A minibinder against a Prevotellaceae sigma-70 factor

A phenylalanine stands out on one helix of the target, with a tryptophan a turn away on one side and a run of acidic residues on the other. The target is an RNA polymerase sigma-70 factor from Prevotellaceae, possibly a single domain of it, and the binder is a helical minibinder of 63 residues. Every structure and outcome here is a computed view of the interface, not a laboratory measurement.

Target sequence: MDETLIRRIKQGDEKAFDAVYREYYPLLCRFALQLLRSPELAEEVVDDVFFALWNQRSEIDIRSLKAYLLKAVRNKSLNEMNSLAHRRRQMTGRIDTHDRLDFLSSLFDDEHPLEQLLCKETEAQFRRIVDSLPEESRRVFMMQRMEGKKYAEIAMELGISVNTVKYHMKKTIRLLSEMLGKYLLLLLLLR

Starting binder sequence: MRKVTDKEFRKLLRRVAREAKEKGLDPEEGMRLFLEEYRKKYGKEPENPAYVEFAEFYMRRYL

Computed backbone of the complex, before any changes:
């Protein structure tokens, strides 16, 4: 139970903070790396999370350090990805990252340890579930995931509405999340 | 002097920590180097004690 560590950190106990920082740093960096695909950005995000934790420690009302840290890394990583998408849009005029950010923001779940999300058995399970999807849902998912097509492009190519594309994606994501867990799905889709 | 942003603080910290590691400095020596470089760049000491405390955590982890 993290209650004692959380209380000690809130009281300014530097040894408690240092222990948590060192213990969680590698795990959080691996998680952030899956989202950001840049070791430098991943380390910066994790350092930012711990910087904020220390500076705002008296204001934090949390029950679980692990859940808090994973959510904070997720949120900062999504913000960083949105910033990168904005810069890329300014350079190229494309907006394909918005759909990815919406997808990612729907996926977080604190119930699955990061280590479990990185195993090969999980990847095989993901593949089996994708292969079992109804044909049109699988086509929409694969066009978005593998070919990087925007929802509007998928809609045009398949002769369906953008709302129908969104429906297929939302339904597929829900199914995958129920069977694999949100963190696992996130990591598998970002590889 | 304008306020040093969180991003500027952490950027300097990372740069100095890398230099300290190349020189084989321990965390205490790295902190002295950081505070010296901070004063050179911004003309003042860090104002928030929590920022200095975090820099110490960073140096102990990195070095």
């Amino acid at each position: 139970m993290d209650e004692t560590l959380i209380r000690r950190i809130k009281q300014g106990d530097e040894k408690a903070f240092d222990a948590v920082y060192r213990e969680y740093y590698p795990l959080l960096c691996r998680f952030a790396l899956q989202l950001l695909r840049s070791p430098e950005l991943a380390e910066e995000v994790v350092d930012d999370v711990f910087f904020a934790l220390w500076n705002q420690r008296s204001e934090i009302d949390i029950r679980s350090l692990k859940a808090y840290l994973l959510k904070a890394v997720r949120n900062k990583s999504l913000n960083e990805m949105n910033s990168l998408a904005h810069r890329r849009r300014q350079m190229t005029g494309r907006i394909d990252t918005h759909d990815r950010l919406d997808f990612l923001s729907s996926l977080f779940d604190d119930e699955h340890p990061l280590e479990q999300l990185l195993c090969k058995e999980t990847e095989a399970q993901f593949r089996r579930i994708v292969d079992s999807l109804p044909e049109e849902s699988r086509r929409v998912f694969m066009m978005q995931r593998m070919e990087g097509k925007k929802y509007a492009e998928i809609a045009m190519e398949l002769g369906i509405s953008v709302n129908t594309v969104k429906y297929h994606m939302k339904k597929t994501i829900r199914l995958l999340s129920e069977m694999l867990g949100k963190y696992l799905l996130l990591l598998l889709l970002l590889r | 002097m304008r306020k040093v942003t969180d991003k500027e603080f952490r950027k300097l910290l990372r740069r100095v920590a890398r230099e300290a590691k190349e020189k084989g400095l321990d965390p205490e020596e790295g902190m002295r180097l950081f505070l010296e470089e901070y004063r050179k760049k911004y003309g003042k000491e860090p104002e928030n004690p929590a920022y200095v405390e975090f820099a110490e955590f960073y140096m102990r982890r990195y070095l």

In the starting model, D6, F9 and R10 of the binder's first helix gather around that phenylalanine, target F51, while binder R10 and R14 pair with target D48 and E44. The binder's third helix lies across the neighboring aromatic surface. Each variant is compared with its parent sequence, the best design up to that point.

With R to F at position 61, the predicted association with the target deteriorates sharply. Binder R61, in the third helix, forms a salt bridge with target D47 and hydrogen bonds with target Y21 and Y25. Phenylalanine can supply neither, which may matter in this background, but the variant cannot be placed reliably on the target.

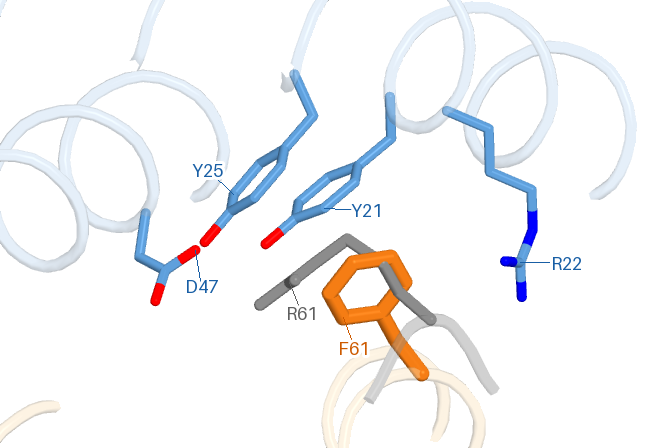
R to F at position 61 beside target Y21, R22, Y25 and D47, with the old side chain gray, the new one orange and target residues blue. Each close-up shows one of several predicted models, with close polar atoms joined by dashes; a bond that most other predictions lack is treated as absent in the text.

With F to L at position 54, the modelled hold on the target loosens greatly. Binder F54 sits in the third helix among target F17, Y21, F50 and F51. The variant has no dependable binding geometry, suggesting that a smaller aliphatic side chain cannot replace a ring in this aromatic cluster.

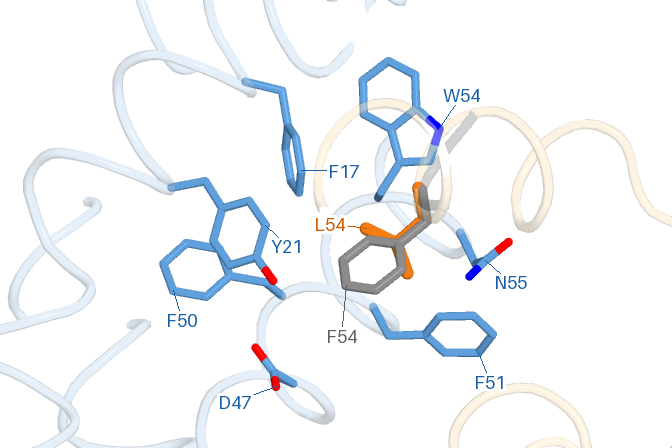
F to L at position 54, laid onto the parent's pose, with target F17, Y21, D47, F50, F51, W54 and N55.

Combining A to M at position 50 with Y to R at position 58 greatly weakens predicted binding. In the parent's third helix, A50 only grazes target W54, N55 and R57, and Y58 rests against target D47. The variant's placement is uncertain, and the effects of the two substitutions cannot be separated.

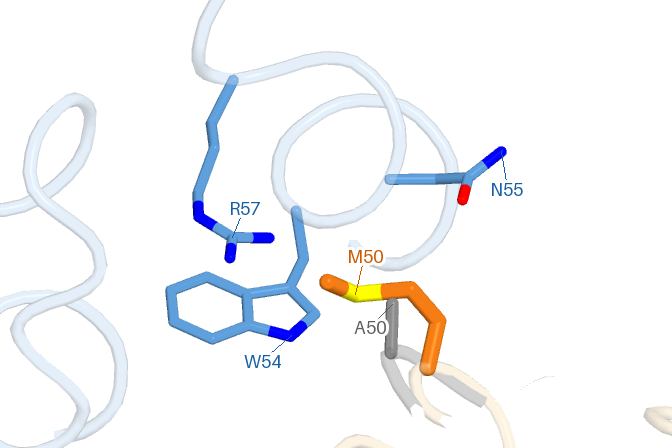
A to M at position 50, with target W54, N55 and R57.

With E to R at position 56, the binder is expected to bind more tightly. Binder E56, in the third helix, puts a negative charge near target E14. The arginine makes no lasting contact, so the gain probably comes from relieving repulsion at an acidic surface. R56 joins the parent sequence.

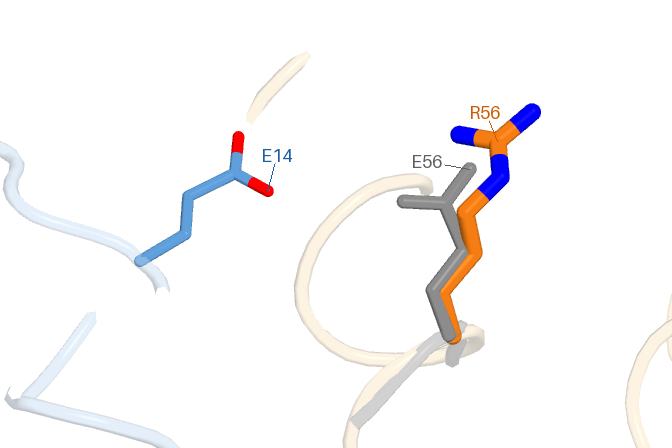
E to R at position 56, with target E14.

With F to R at position 54, the computed association deteriorates severely, and no reliable pose emerges. Arginine would bring a charge into the cluster of target F17, Y21, F50 and F51. Together with the leucine result, this suggests that the position needs both the shape and the nonpolar character of phenylalanine.

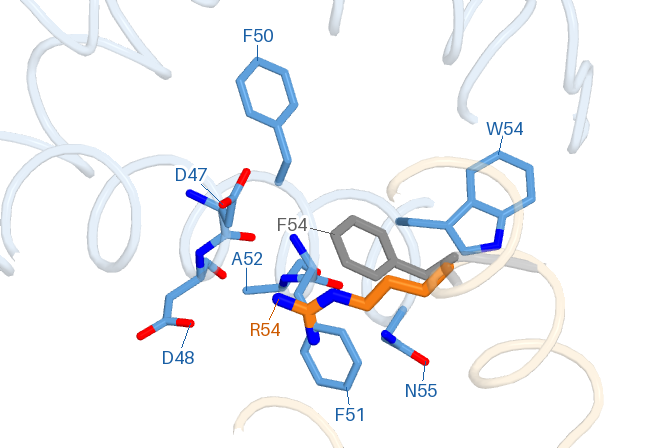
F to R at position 54, laid onto the parent's pose, with target D47, D48, F50, F51, A52, W54 and N55.

With F to W at position 9 and A to M at position 50, the predicted hold loosens greatly. Binder F9 leans on target F51, whereas the larger tryptophan finds no consistent partner. Binder A50 skims target W54 and N55, and methionine makes similarly faint contact with F51 and N55. The lost ring contact is a plausible cause, although neither substitution is isolated.

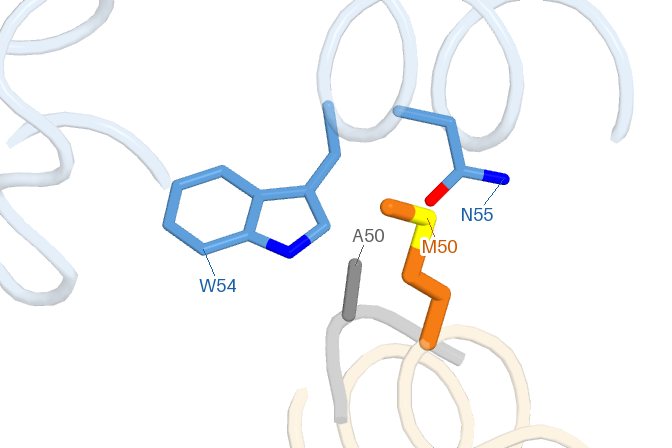
A to M at position 50, with target W54 and N55.

Substituting R to V at position 60 weakens predicted binding. Binder R60, late in the third helix, forms a salt bridge with target D18, which the short, neutral valine hardly reaches. The loss of that charge pair likely explains the decline.

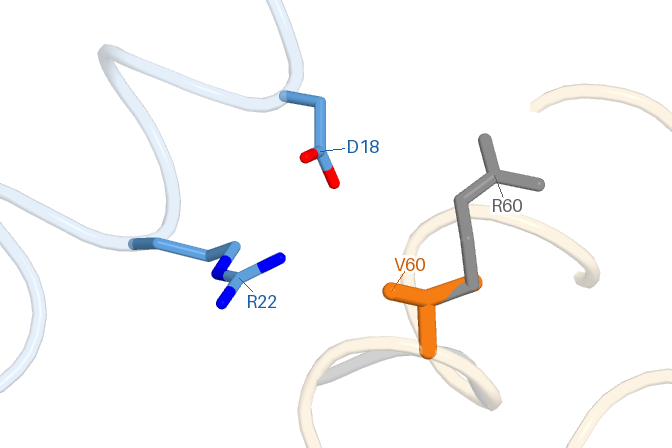
R to V at position 60, with target D18 and R22.

With Y to H at position 62, tighter binding is expected. Binder Y62, near the chain's end, has no persistent contact, while the smaller histidine hydrogen bonds to target D47. Binder R61 meanwhile loses its salt bridge to D47 and its hydrogen bonds to target Y21 and Y25, so histidine appears to take over as the aspartate's polar partner. H62 is carried forward.

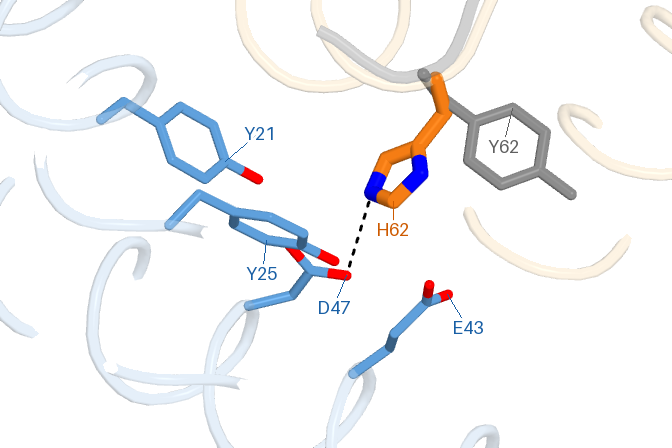
Y to H at position 62, with target Y21, Y25, E43 and D47.

With R to F at position 61, now alongside R56 and H62, the modelled association deteriorates. Here binder R61 simply lies against target Y21 and Y25. Phenylalanine keeps both and adds target R22, while binder H62 reaches Y25 and binder R60 gains a backbone hydrogen bond with R22. These contacts do not explain the decline. It is milder than before, perhaps because R61 has already given up its polar bonds.

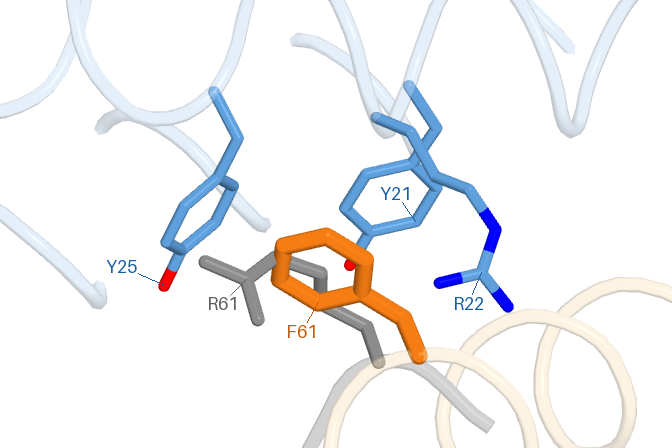
R to F at position 61, with target Y21, R22 and Y25.

With F to W at position 57, the computed hold loosens greatly. Binder F57, in the middle of the third helix, spans target E14, F17, D18, Y21 and W54. Tryptophan hydrogen bonds to D18 but leaves E14 and W54, and binder F54 parts from target Y21 and F50. New salt bridges, from binder E53 to target R57 and binder R60 to target E14, do not compensate, and binder R61 nears the like charge of target R22. The larger ring probably unseats the helix.

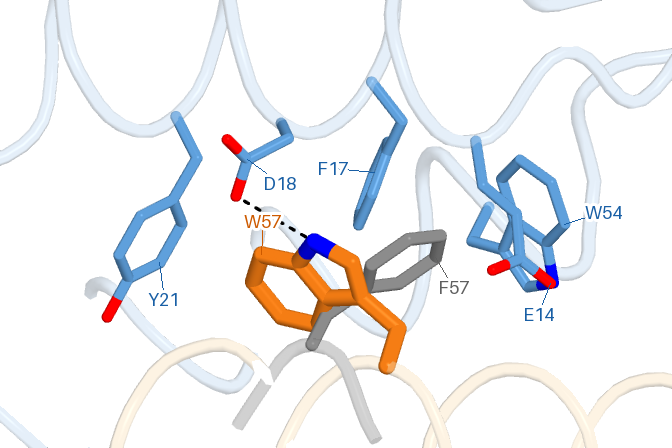
F to W at position 57, with target E14, F17, D18, Y21 and W54.

Changing R to L at position 14 severely weakens predicted binding. In this parent, R14 of the first helix lies along target E44 and pairs with target D48, whereas leucine only brushes E44 and D47. Binder F54 also loses target Y21, and binder F57 loses target E14 and W54, despite new salt bridges elsewhere. The arginine may help position the whole binder by anchoring it to the acidic patch.

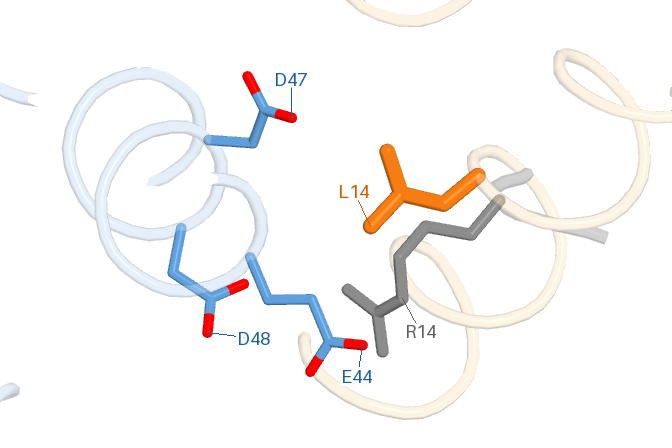
R to L at position 14, with target E44, D47 and D48.

With F to L at position 57, the binder is expected to bind far less tightly. Leucine retains target E14, F17 and W54 but misses D18 and Y21. Binder E53 gains a salt bridge to target R57, yet the links from binder R60 to target D18 and binder H62 to target D47 disappear. Leucine seems too small to cover this surface.

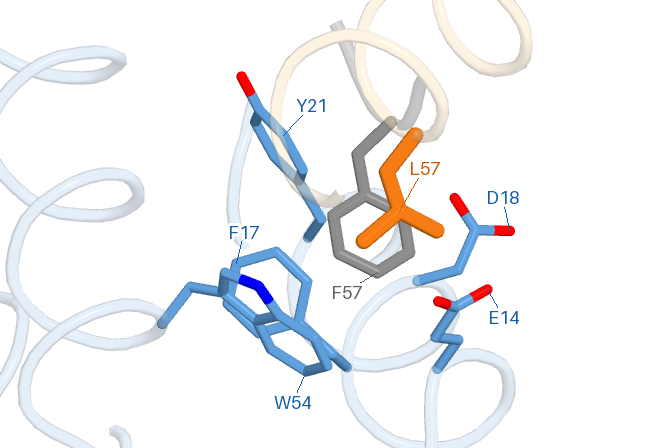
F to L at position 57, with target E14, F17, D18, Y21 and W54.

With R to M at position 10 and R to L at position 61, the predicted association improves. Binder M10 gives up the salt bridge to target D48, keeps F51 and adds D47. Binder L61 keeps target Y21 and Y25 and adds R22, and binder H62 settles against Y25. Nonaromatic hydrophobic side chains may suit these rings, though phenylalanine at 61 reaches the same residues and fares worse than its parent. Neither substitution can be credited alone, and both enter the parent sequence.

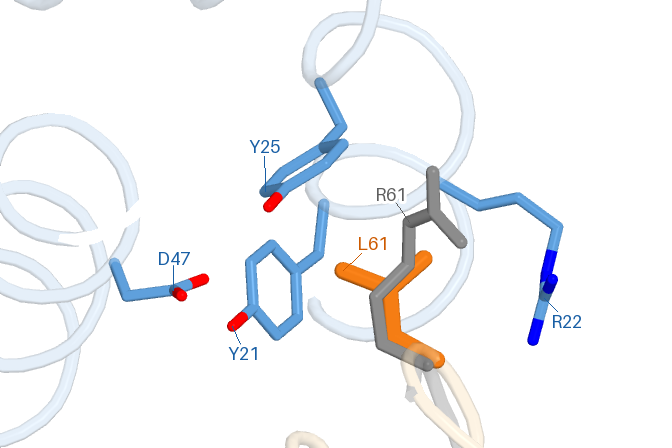
R to L at position 61, with target Y21, R22, Y25 and D47.

With A to I at position 50, the modelled hold is essentially unchanged. Binder A50 now rests on target N55, and isoleucine extends this to target F51 and W54, while binder F54 loses contact with target W54. The gain and loss may cancel, and the parent keeps alanine.

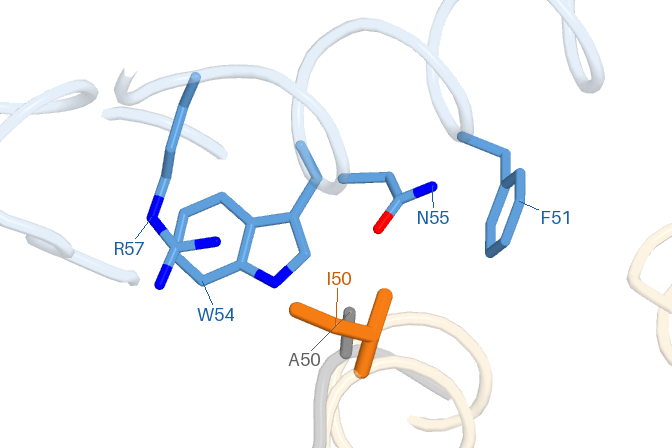
A to I at position 50, with target F51, W54, N55 and R57.

Pairing A to E at position 50 with H to V at position 62 greatly weakens computed binding. Binder E50 trades contact with target N55 for hydrogen bonding to W54 and a salt bridge with R57, while binder V62 loses target Y25 and D47. Binder Y58 and R60 gain polar links to target D47 and E14, but binder E53 loses its hydrogen bond to target W54, and binder F54 leaves target F17. Either removing the histidine or disturbing the other end of the helix could be responsible.

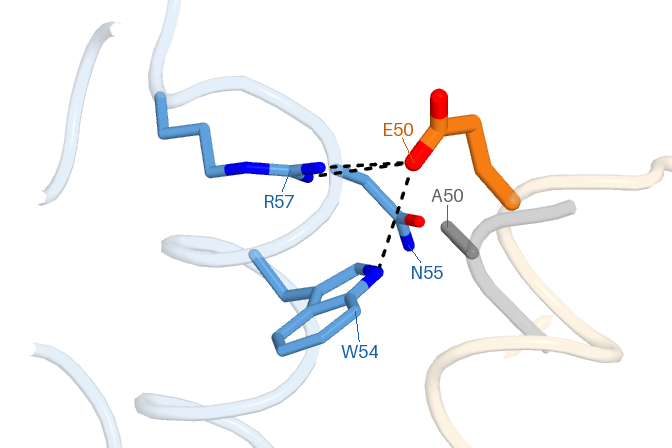
A to E at position 50, with target W54, N55 and R57.

With F to N at position 57, the binder is expected to bind less tightly. Of the ring's partners, the small polar side chain keeps only target F17, and binder R60 loses its salt bridge to target D18. A new backbone hydrogen bond between binder A50 and target W54 may soften the loss, but the contacts do not clearly explain why asparagine costs less than leucine or tryptophan does in the earlier parent.

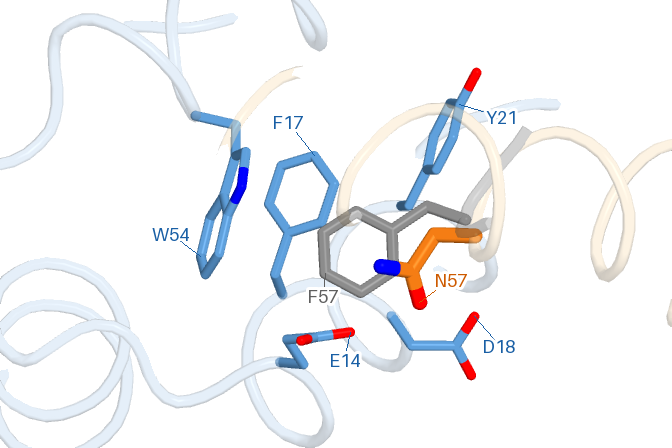
F to N at position 57, with target E14, F17, D18, Y21 and W54.

The best design overall carries R to M at position 10, E to R at position 56, R to L at position 61 and Y to H at position 62. It is predicted to bind far better than the start, with a confidently modelled interface.

Final binder sequence: MRKVTDKEFMKLLRRVAREAKEKGLDPEEGMRLFLEEYRKKYGKEPENPAYVEFARFYMRLHL

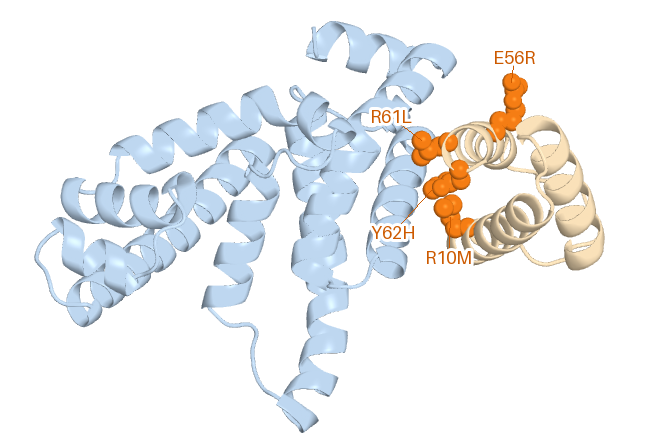
The final complex, with the target pale blue, the binder pale orange and side chains that differ from the start as orange spheres.

The predictions favor phenylalanines at binder positions 54 and 57, seated on the aromatic surface formed by target F17, Y21, F50, F51 and W54. Every replacement tried at either position fares worse. Around this core they favor partners for the target's acids: arginine at 14 for E44 and D48, arginine at 60 for D18, and histidine at 62 for D47. Binder M10 and L61 are favored as a pair, binder F9 is probably worth keeping against target F51, and position 50 accepts alanine or isoleucine. They argue against glutamate at binder position 56, phenylalanine at 61, and aliphatic replacements for the arginines at 14 and 60, even when a variant gains new contacts elsewhere.